The target was formamidopyrimidine-DNA glycosylase (MutM) from Thermomicrobium roseum.

Target sequence: PELPEVETIRRTLAPVLIGALVIGALRGEHPEDILLDPWPVFARRVRRHRIVALERRGKYLAARFEDGDRLVIHLGMTGELRLSHPATAPGKHCHLALVLRSLRPLPPSLVDQRQRFLLRYLDIRRFGRIALLDQAGWETFTARLGPEPLDPTLDPRALWSRLRERRTAIKAALLDQALLAGIGNIYADEALFQARLHPARRCQTLSLDEVERLLVALRTVLSAAIENAGTTIRDYRDGQGRAGSFQSRLQVYGKPAGTPCPRCGTGLARIRIAGRSSVFCPRCQPLH

Starting nanobody, numbered sequentially along the chain: EVQLVESGGGLVQPGGSLRLSCAASGFTFSDYQMGWFRQAPGQEREFVAGMTRHGDGTDYSDSAEGRFTISRDNAKNTVYLQMNSLKPEDTGVYFCARGQWLIDESGMDVWGQGTQVTVSS

The predicted pose of the binder on its target:
């Protein structure tokens, strides 16, 4: 999950989670792979916390509690947060669950007679991580993240000045969470295609006008992905267990080399940047 | 002192194989996700392979998928990279790294000094 998928999860979980009280936690298969803290410490510390906000910073989801502590979640590649009735079986790859009590009415399919429901964490590959952080820990943790690309106050001139200091390919820079938070392979390729920029373009060669186009393209692609509930290639699901629909609107990402460019018909090309495949149109996105 | 020390690099012909090792010391190895990265001259360091703390989960770059295998032995505090079907574009310095939160470069907090791999005839 990249920024749009995490934001979609945030939006679809928030109406259920905000106001809920954490009353306990349940072990699943491999909680030690997911939690930064040992299970007994986590289970004790998470109790009696009321969720007052559900926040996102880059690809990190954070449930903020009324005392300022945060439950911070990174989904890795295959992490899923699933709401369930306490009686529903956990399914495969469930590593932990929070037991929550709602202060507002929820459907009987979700809550028991005591207004309890579960937030389950499932993860096939177990690269996701979960920690409870206090405010100081959260500030230290997020200080290394770049600005949000969807923040309307992000100044393209400031971004351009930072890019001018770099000699790397622009796609590698877009994947750097210290430059811009939340962009991964899917939305880097899609935004570069829309901005007509070759993924191997060296950052220092970009004009301010090109950086402005790139930022507009990023915002357009990310906003459209959020409006379509994110991209599901294999595993991503929103907070209600539904697949995203943006995959049907992808223009270049994941397409075989030789596939006709949706803009001009030229065969798409594939190169490797930052250890990942990059798909682009050599006519629409010239290197020079 | 927390240390990661890579070994196993060398010169190999295209199509050949190498096995890299990374010996860890000074920390609880099984608490960390581990990764292999590489850097060609004049380029950014790039992700090659990553592995969960207990070794059940793996991820590979597009170029490594199907040719490279990451593994770890928590009893020996060692992570490995088996590299098969090597190509000249695999040439570079290979680094191992540990991370608590993420397996990408931004999530890594300790790095080895690297071992050179050269693929040429």
């Amino acid at each position: 999950p990249e920024l749009p998928e995490v934001e979609t999860i945030r939006r679809t979980l928030a109406p259920v989670l905000i106001g809920a009280l954490v009353i306990g936690a349940l072990r699943g298969e491999h909680p030690e792979d997911i939690l930064l803290d040992p299970w007994p410490v986590f289970a004790r510390r998470v109790r009696r916390h009321r969720i007052v906000a559900l926040e996102r910073r880059g690809k990190y989801l954070a449930a903020r509690f009324e005392d300022g502590d945060r439950l911070v979640i990174h989904l890795g590649m295959t992490g899923e947060l699933r709401l369930s009735h306490p009686a529903t079986a956990p399914g495969k790859h469930c590593h932990l669950a929070l037991v929550l009590r709602s202060l507002r009415p929820l459907p009987p399919s979700l809550v028991d007679q005591r207004q309890r429901f579960l937030l389950r964490y499932l993860d096939i590959r177990r690269f996701g991580r979960i920690a409870l952080l206090d405010q100081a820990g959260w500030e230290t943790f997020t200080a290394r993240l770049g600005p949000e690309p969807l923040d309307p106050t992000l100044d393209p001139r400031a971004l351009w000045s930072r890019l001018r200091e770099r000699r790397t390919a622009i796609k590698a820079a877009l994947l750097d969470q210290a430059l811009l938070a939340g962009i991964g392979n899917i939305y880097a390729d899609e935004a570069l295609f829309q901005a007509r920029l070759h993924p191997a373009r060296r950052c220092q060669t970009l004009s301010l006008d090109e950086v402005e186009r790139l930022l507009v393209a990023l915002r357009t692609v990310l906003s459209a992905a959020i409006e379509n509930a994110g991209t599901t290639i294999r595993d991503y699901r929103d907070g209600q267990g539904r697949a995203g629909s943006f995959q049907s609107r992808l223009q270049v990402y994941g397409k075989p080399a030789g596939t006709p460019c949706p803009r001009c018909g030229t065969g798409l090309a594939r190169i490797r940047i930052a250890g990942r495949s990059s798909v682009f149109c050599p006519r629409c996105q010239p290197l020079h | 002192e927390v240390q990661l020390v890579e070994s196993g690099g060398g010169l190999v012909q295209p199509g050949g194989s190498l096995r890299l090792s990374c010996a860890a010391s000074g920390f609880t190895f099984s608490d960390y996700q581990m990764g292999w990265f590489r850097q060609a001259p004049g380029q950014e360091r790039e992700f090659v392979a990553g592995m969960t703390r207990h070794g059940d989960g793996t991820d590979y770059s597009d170029s490594a998928e199907g040719r490279f295998t990451i593994s770890r032995d928590n009893a020996k505090n060692t992570v490995y990279l088996q590299m098969n079907s090597l190509k000249p574009e695999d040439t570079g310095v290979y680094f191992c790294a540990r991370g608590q939160w993420l397996i990408d470069e931004s999530g890594m907090d300790v790095w080895g000094q690297g071992t050179q791999v050269t693929v040429s005839s």

All structures and outcomes described here were computed, and none reflects a measured affinity.

The first round tried G50V in the nanobody's CDR2, and the modelled interaction stayed about the same. Gly50 had only grazed the target's Phe127, whereas valine packed against the ring. Meanwhile, the binder's Arg53 and His54 lost their packing against target Glu32 and Asp33, which may have offset the added contact. The mutation was not kept.

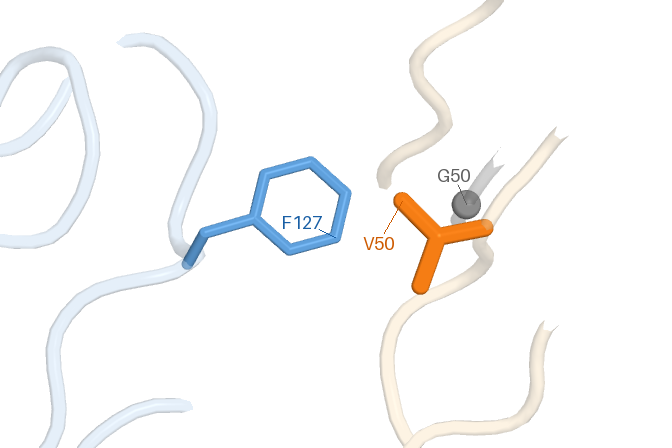
G50V beside target Phe127, with the old side chain in gray, the new one in orange and the target in blue. In every panel, a dashed line is a polar contact in that particular model; the description keeps to bonds found in a majority of the models.

With G50S, the modelled interaction became far weaker. The variant could not be placed reliably on the target, so there were no contacts to explain the loss. A hydroxyl may be poorly tolerated beside the target's Phe127, but that is conjecture. The starting sequence remained the working design.

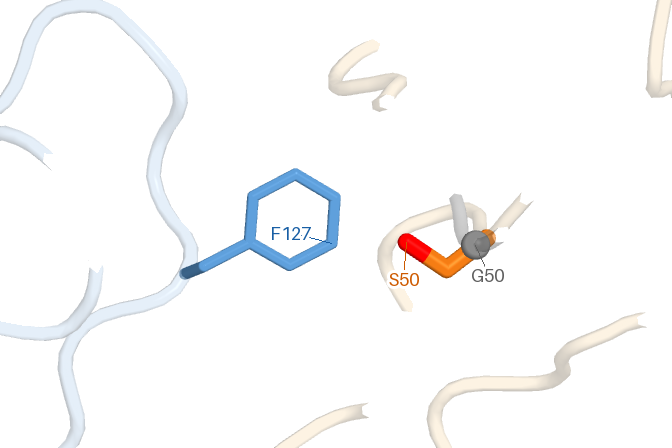
G50S beside target Phe127.

G50A made the modelled interaction slightly stronger and entered the working design. Like valine, alanine rested against the target's Phe127, but it left the other contacts unchanged. Together, these variants suggested room for a small nonpolar group, with no benefit from further bulk.

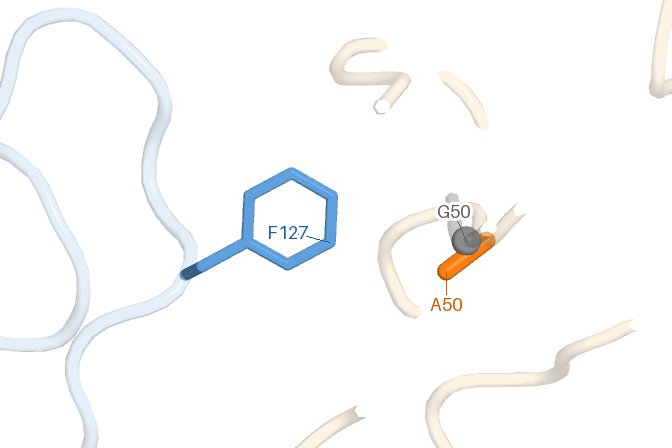
G50A beside target Phe127.

Round four introduced L102Y in CDR3 and left the modelled interaction essentially unchanged. Leu102 had packed against the target's His74, and tyrosine extended that contact to Gly76, Met77 and Phe127. The binder also gained hydrogen bonds from CDR1, while its Phe47 lost contact with target Arg276. Touching more of the target brought no net advantage, and leucine stayed.

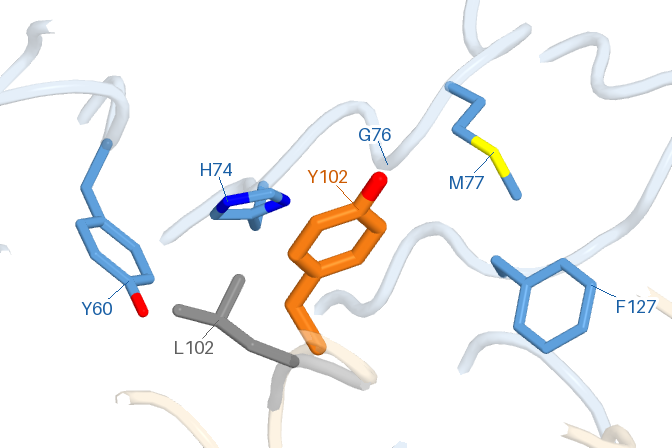
L102Y with target Tyr60, His74, Gly76, Met77 and Phe127.

After D56Y in CDR2, the modelled interaction was again about level. Asp56 had formed a salt bridge with the target's Arg126 while sitting near the like charge of its Asp33. Tyrosine packed against both and against target His30, and added backbone hydrogen bonds. Relief from repulsion and the new packing may have roughly balanced the lost salt bridge. The working design retained aspartate.

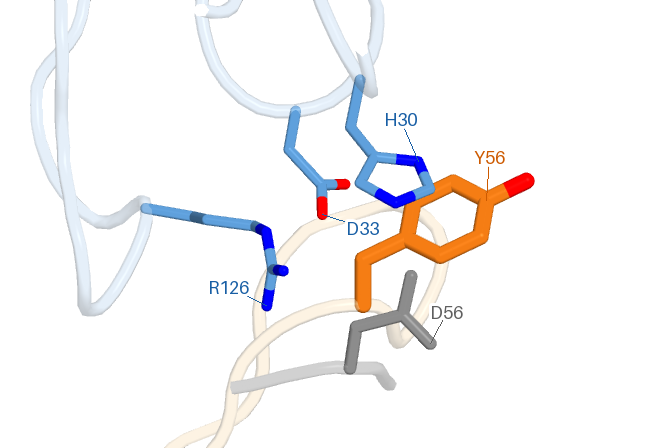
D56Y with target His30, Asp33 and Arg126.

Next came L102E, which strengthened the modelled interaction and was carried forward. Where leucine had leaned on the target's His74, glutamate packed against its Tyr60 and formed a hydrogen bond with it, a natural pairing of carboxylate and phenolic hydroxyl. Nearby, the backbone of binder Trp101 gained a hydrogen bond to target His74, and binder Ser106 met target Asp176. The benefit could have come from the direct bond, from a better-seated CDR3, or from both.

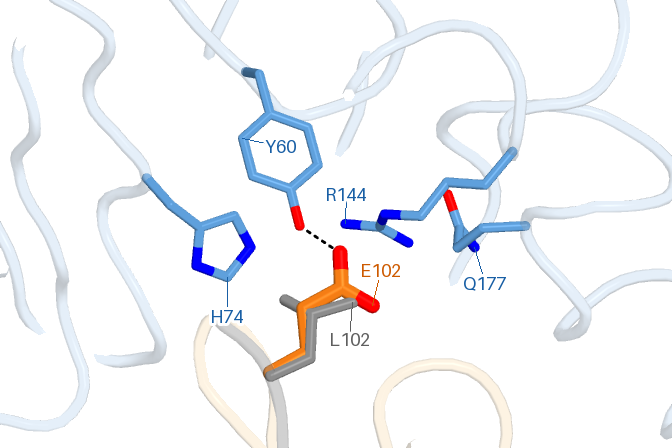
L102E with target Tyr60, His74, Arg144 and Gln177.

In round seven, G57V in CDR2 weakened the modelled interaction and was dropped. Gly57 had made only marginal contact with the target's Arg125 and Phe127. Valine packed against both, but the neighbouring binder residue Asp56 lost its packing on target Arg126. A branched side chain restricts the backbone much more than glycine does, so it may have strained this part of the loop.

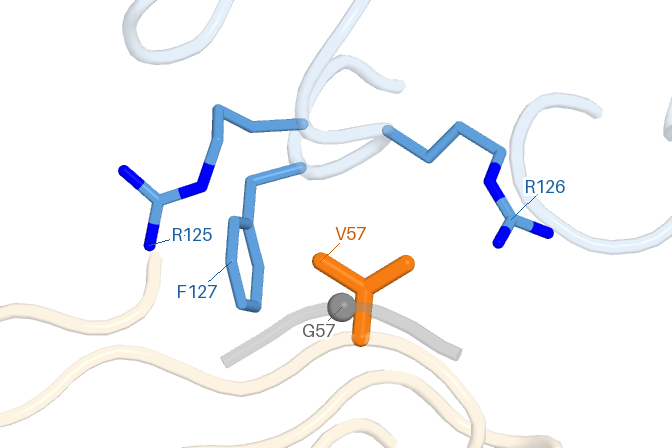
G57V with target Arg125, Arg126 and Phe127.

G57S gave a slightly stronger modelled interaction and joined the working design. Serine reached target Arg125 and Phe127, as valine had, and also hydrogen-bonded to the Arg125 backbone. Elsewhere, binder Ile103 gained contact with target Met77. A small hydrogen-bonding side chain appeared to suit this stretch of target backbone better than a branched hydrophobic one.

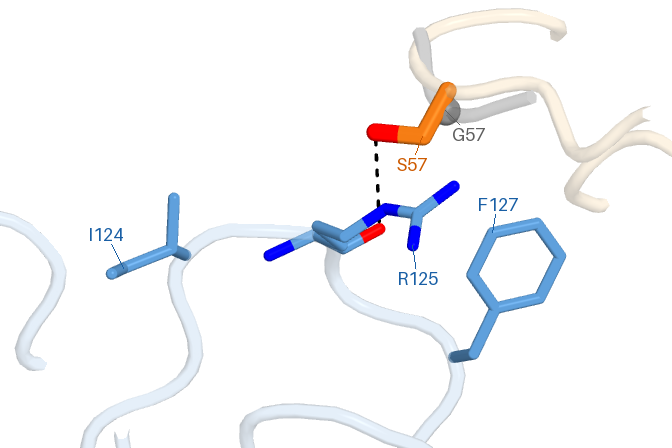
G57S with target Ile124, Arg125 and Phe127.

Round nine combined CDR1 and CDR2 mutations in Q33W/H54T, and the modelled interaction got weaker. Binder Gln33 had both packed against and hydrogen-bonded to the target's Arg129. Tryptophan kept the packing and reached target Phe127, but gave up the bond. Thr54 preserved the histidine's hydrogen bond to target Asp33 and added packing there, while binder Arg53 lost its bond to the backbone of target Leu35. The large indole may have disturbed its neighbours, although neither mutation was tested alone. Both were discarded.

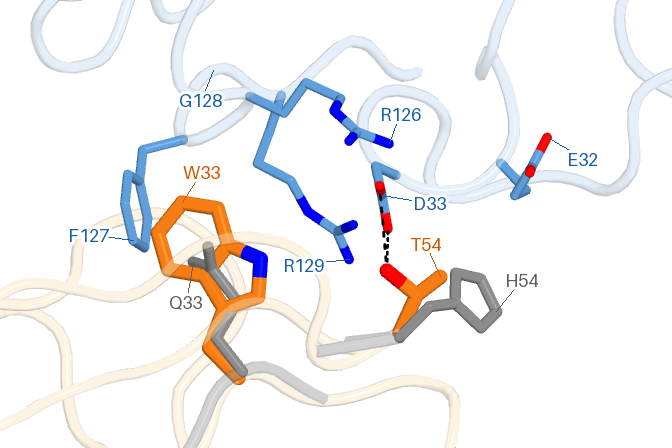
Q33W/H54T with target Glu32, Asp33, Arg126, Phe127 and Arg129.

T58Q/W101I left the modelled interaction far weaker and was also set aside. Binder position 58 kept its hydrogen bond to target Arg125, made through the backbone with either side chain. Trp101 in CDR3 had filled a largely hydrophobic pocket formed by the target's Leu36, Tyr60, Val72, His74, Arg129, Ala131 and Phe141. Isoleucine reached only Tyr60, His74 and Arg129. Underfilling that pocket was the likelier cause, though this round could not exclude a cost from T58Q.

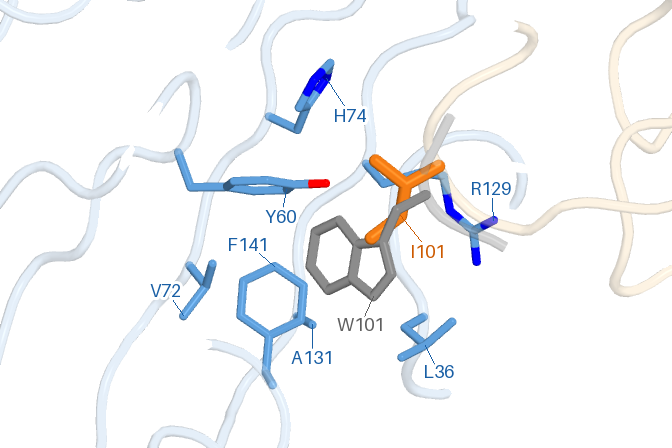
W101I with target Leu36, Tyr60, Val72, His74, Arg129, Ala131 and Phe141.

The pair H54R/Q100W made little difference to the modelled interaction. Arg54 replaced the histidine's hydrogen bond to target Asp33 with a salt bridge and packing. Trp100 retained the glutamine's contact with target Leu36 and its backbone hydrogen bond to target Arg129, and added packing against Leu35 and Arg129. However, the binder's Trp101 lost contact with target Leu36, and its Glu102 with target His74. Gains and losses may have cancelled, and neither mutation was adopted.

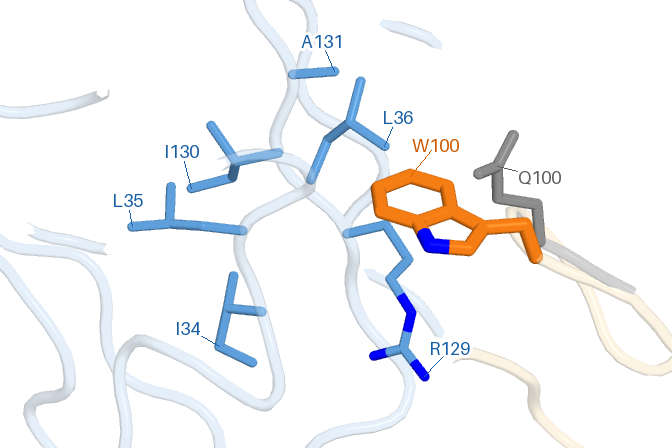
Q100W with target Ile34, Leu35, Leu36, Arg129, Ile130 and Ala131.

With Q33M/H54S in round twelve, the modelled interaction grew stronger, and both mutations were kept. Met33 gave up the glutamine's hydrogen bond to target Arg129 but packed against both Arg129 and Phe127. Ser54 held target Asp33 through a backbone hydrogen bond as well as the side-chain bond that histidine had offered. Binder Trp101 also reached target Ile130, although binder Ser57 lost its packing. Methionine touched the same residues as the tryptophan of round nine, so its flexibility may have helped, but its contribution could not be separated from the serine's.

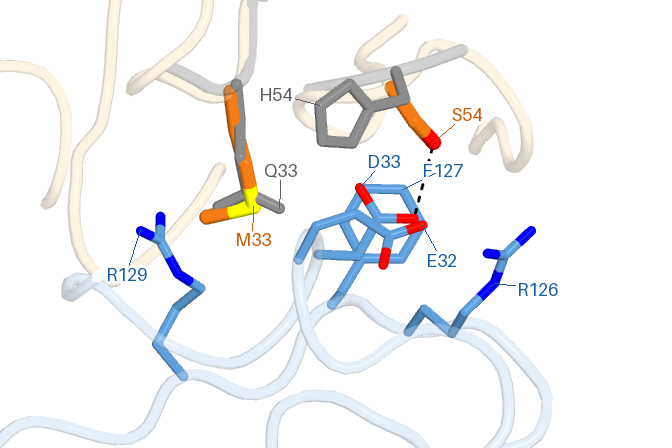
Q33M/H54S with target Glu32, Asp33, Arg126, Phe127 and Arg129.

E102V produced no appreciable change in the modelled interaction. Valine stayed against the target's His74 but lost the glutamate's packing and hydrogen bond with Tyr60. Salt bridges shifted too: binder Asp62 replaced Glu46 as the partner of target Arg272, and binder Asp104 paired with target Arg276. These shifts may have compensated, or the Tyr60 bond may have mattered less than round six suggested. Glu102 remained in the working design.

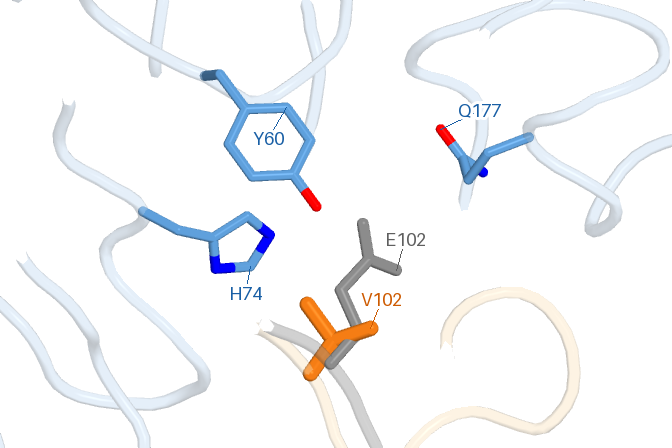
E102V with target Tyr60, His74 and Gln177.

Round fourteen tested W101V, and the modelled interaction became much weaker. Of the target pocket that tryptophan had occupied, valine touched only His74 and Arg129, and the backbone hydrogen bond to His74 disappeared. This single mutation isolated the importance of binder Trp101 and supported the idea that an underfilled pocket explained round ten. Tryptophan was retained.

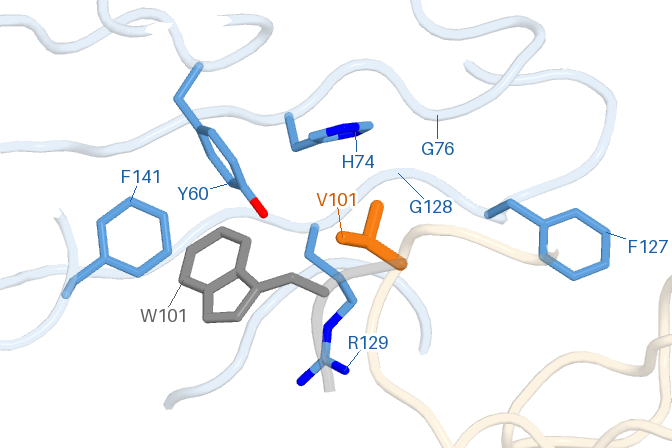
W101V with target Tyr60, His74, Phe127, Arg129 and Phe141.

The best design overall was the working design from round twelve, carrying Q33M/G50A/H54S/G57S/L102E. Its modelled interaction was far stronger than that of the starting nanobody, and its interface was predicted with confidence.

Final sequence: EVQLVESGGGLVQPGGSLRLSCAASGFTFSDYMMGWFRQAPGQEREFVAAMTRSGDSTDYSDSAEGRFTISRDNAKNTVYLQMNSLKPEDTGVYFCARGQWEIDESGMDVWGQGTQVTVSS

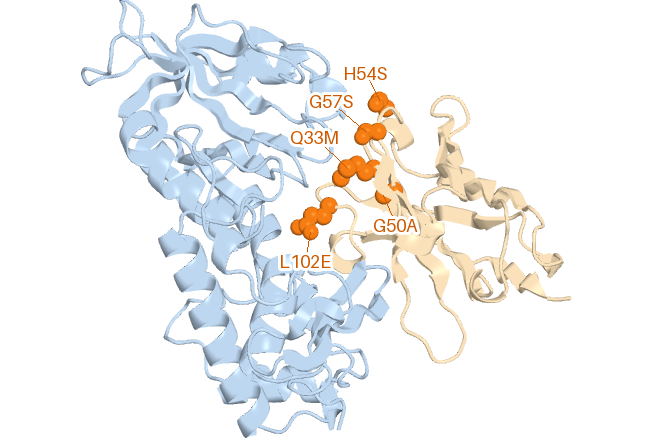
The whole final complex, with the target in pale blue, the binder in pale orange and the side chains that differ from the start as orange spheres.

Against this target, the predictions favored above all a tryptophan at binder position 101, filling the pocket around target Tyr60, Val72, His74 and Phe141. Beside it, glutamate at 102 was preferred to leucine, though valine did about as well as glutamate in a later background. Around the target's Phe127 and Arg129, they favored modest nonpolar side chains: methionine at 33, tested only together with serine at 54, and alanine at 50, whose small gain came with a contact absent from the final model.

Elsewhere in CDR2, the predictions favored small polar residues, with Ser54 bonding to target Asp33 and Ser57 to the backbone of target Arg125. The binder's acidic Glu46, Asp56 and Asp59 paired with target Arg272, Arg126 and Arg125, respectively, although Asp56 could be replaced by tyrosine and the others were never varied. The changes to avoid, on these predictions, were smaller aliphatic residues at 101, serine at 50, valine at 57 and the Q33W/H54T combination. Variants with new aromatic residues at 56, 100 or 102 touched more of the target without strengthening the modelled interaction.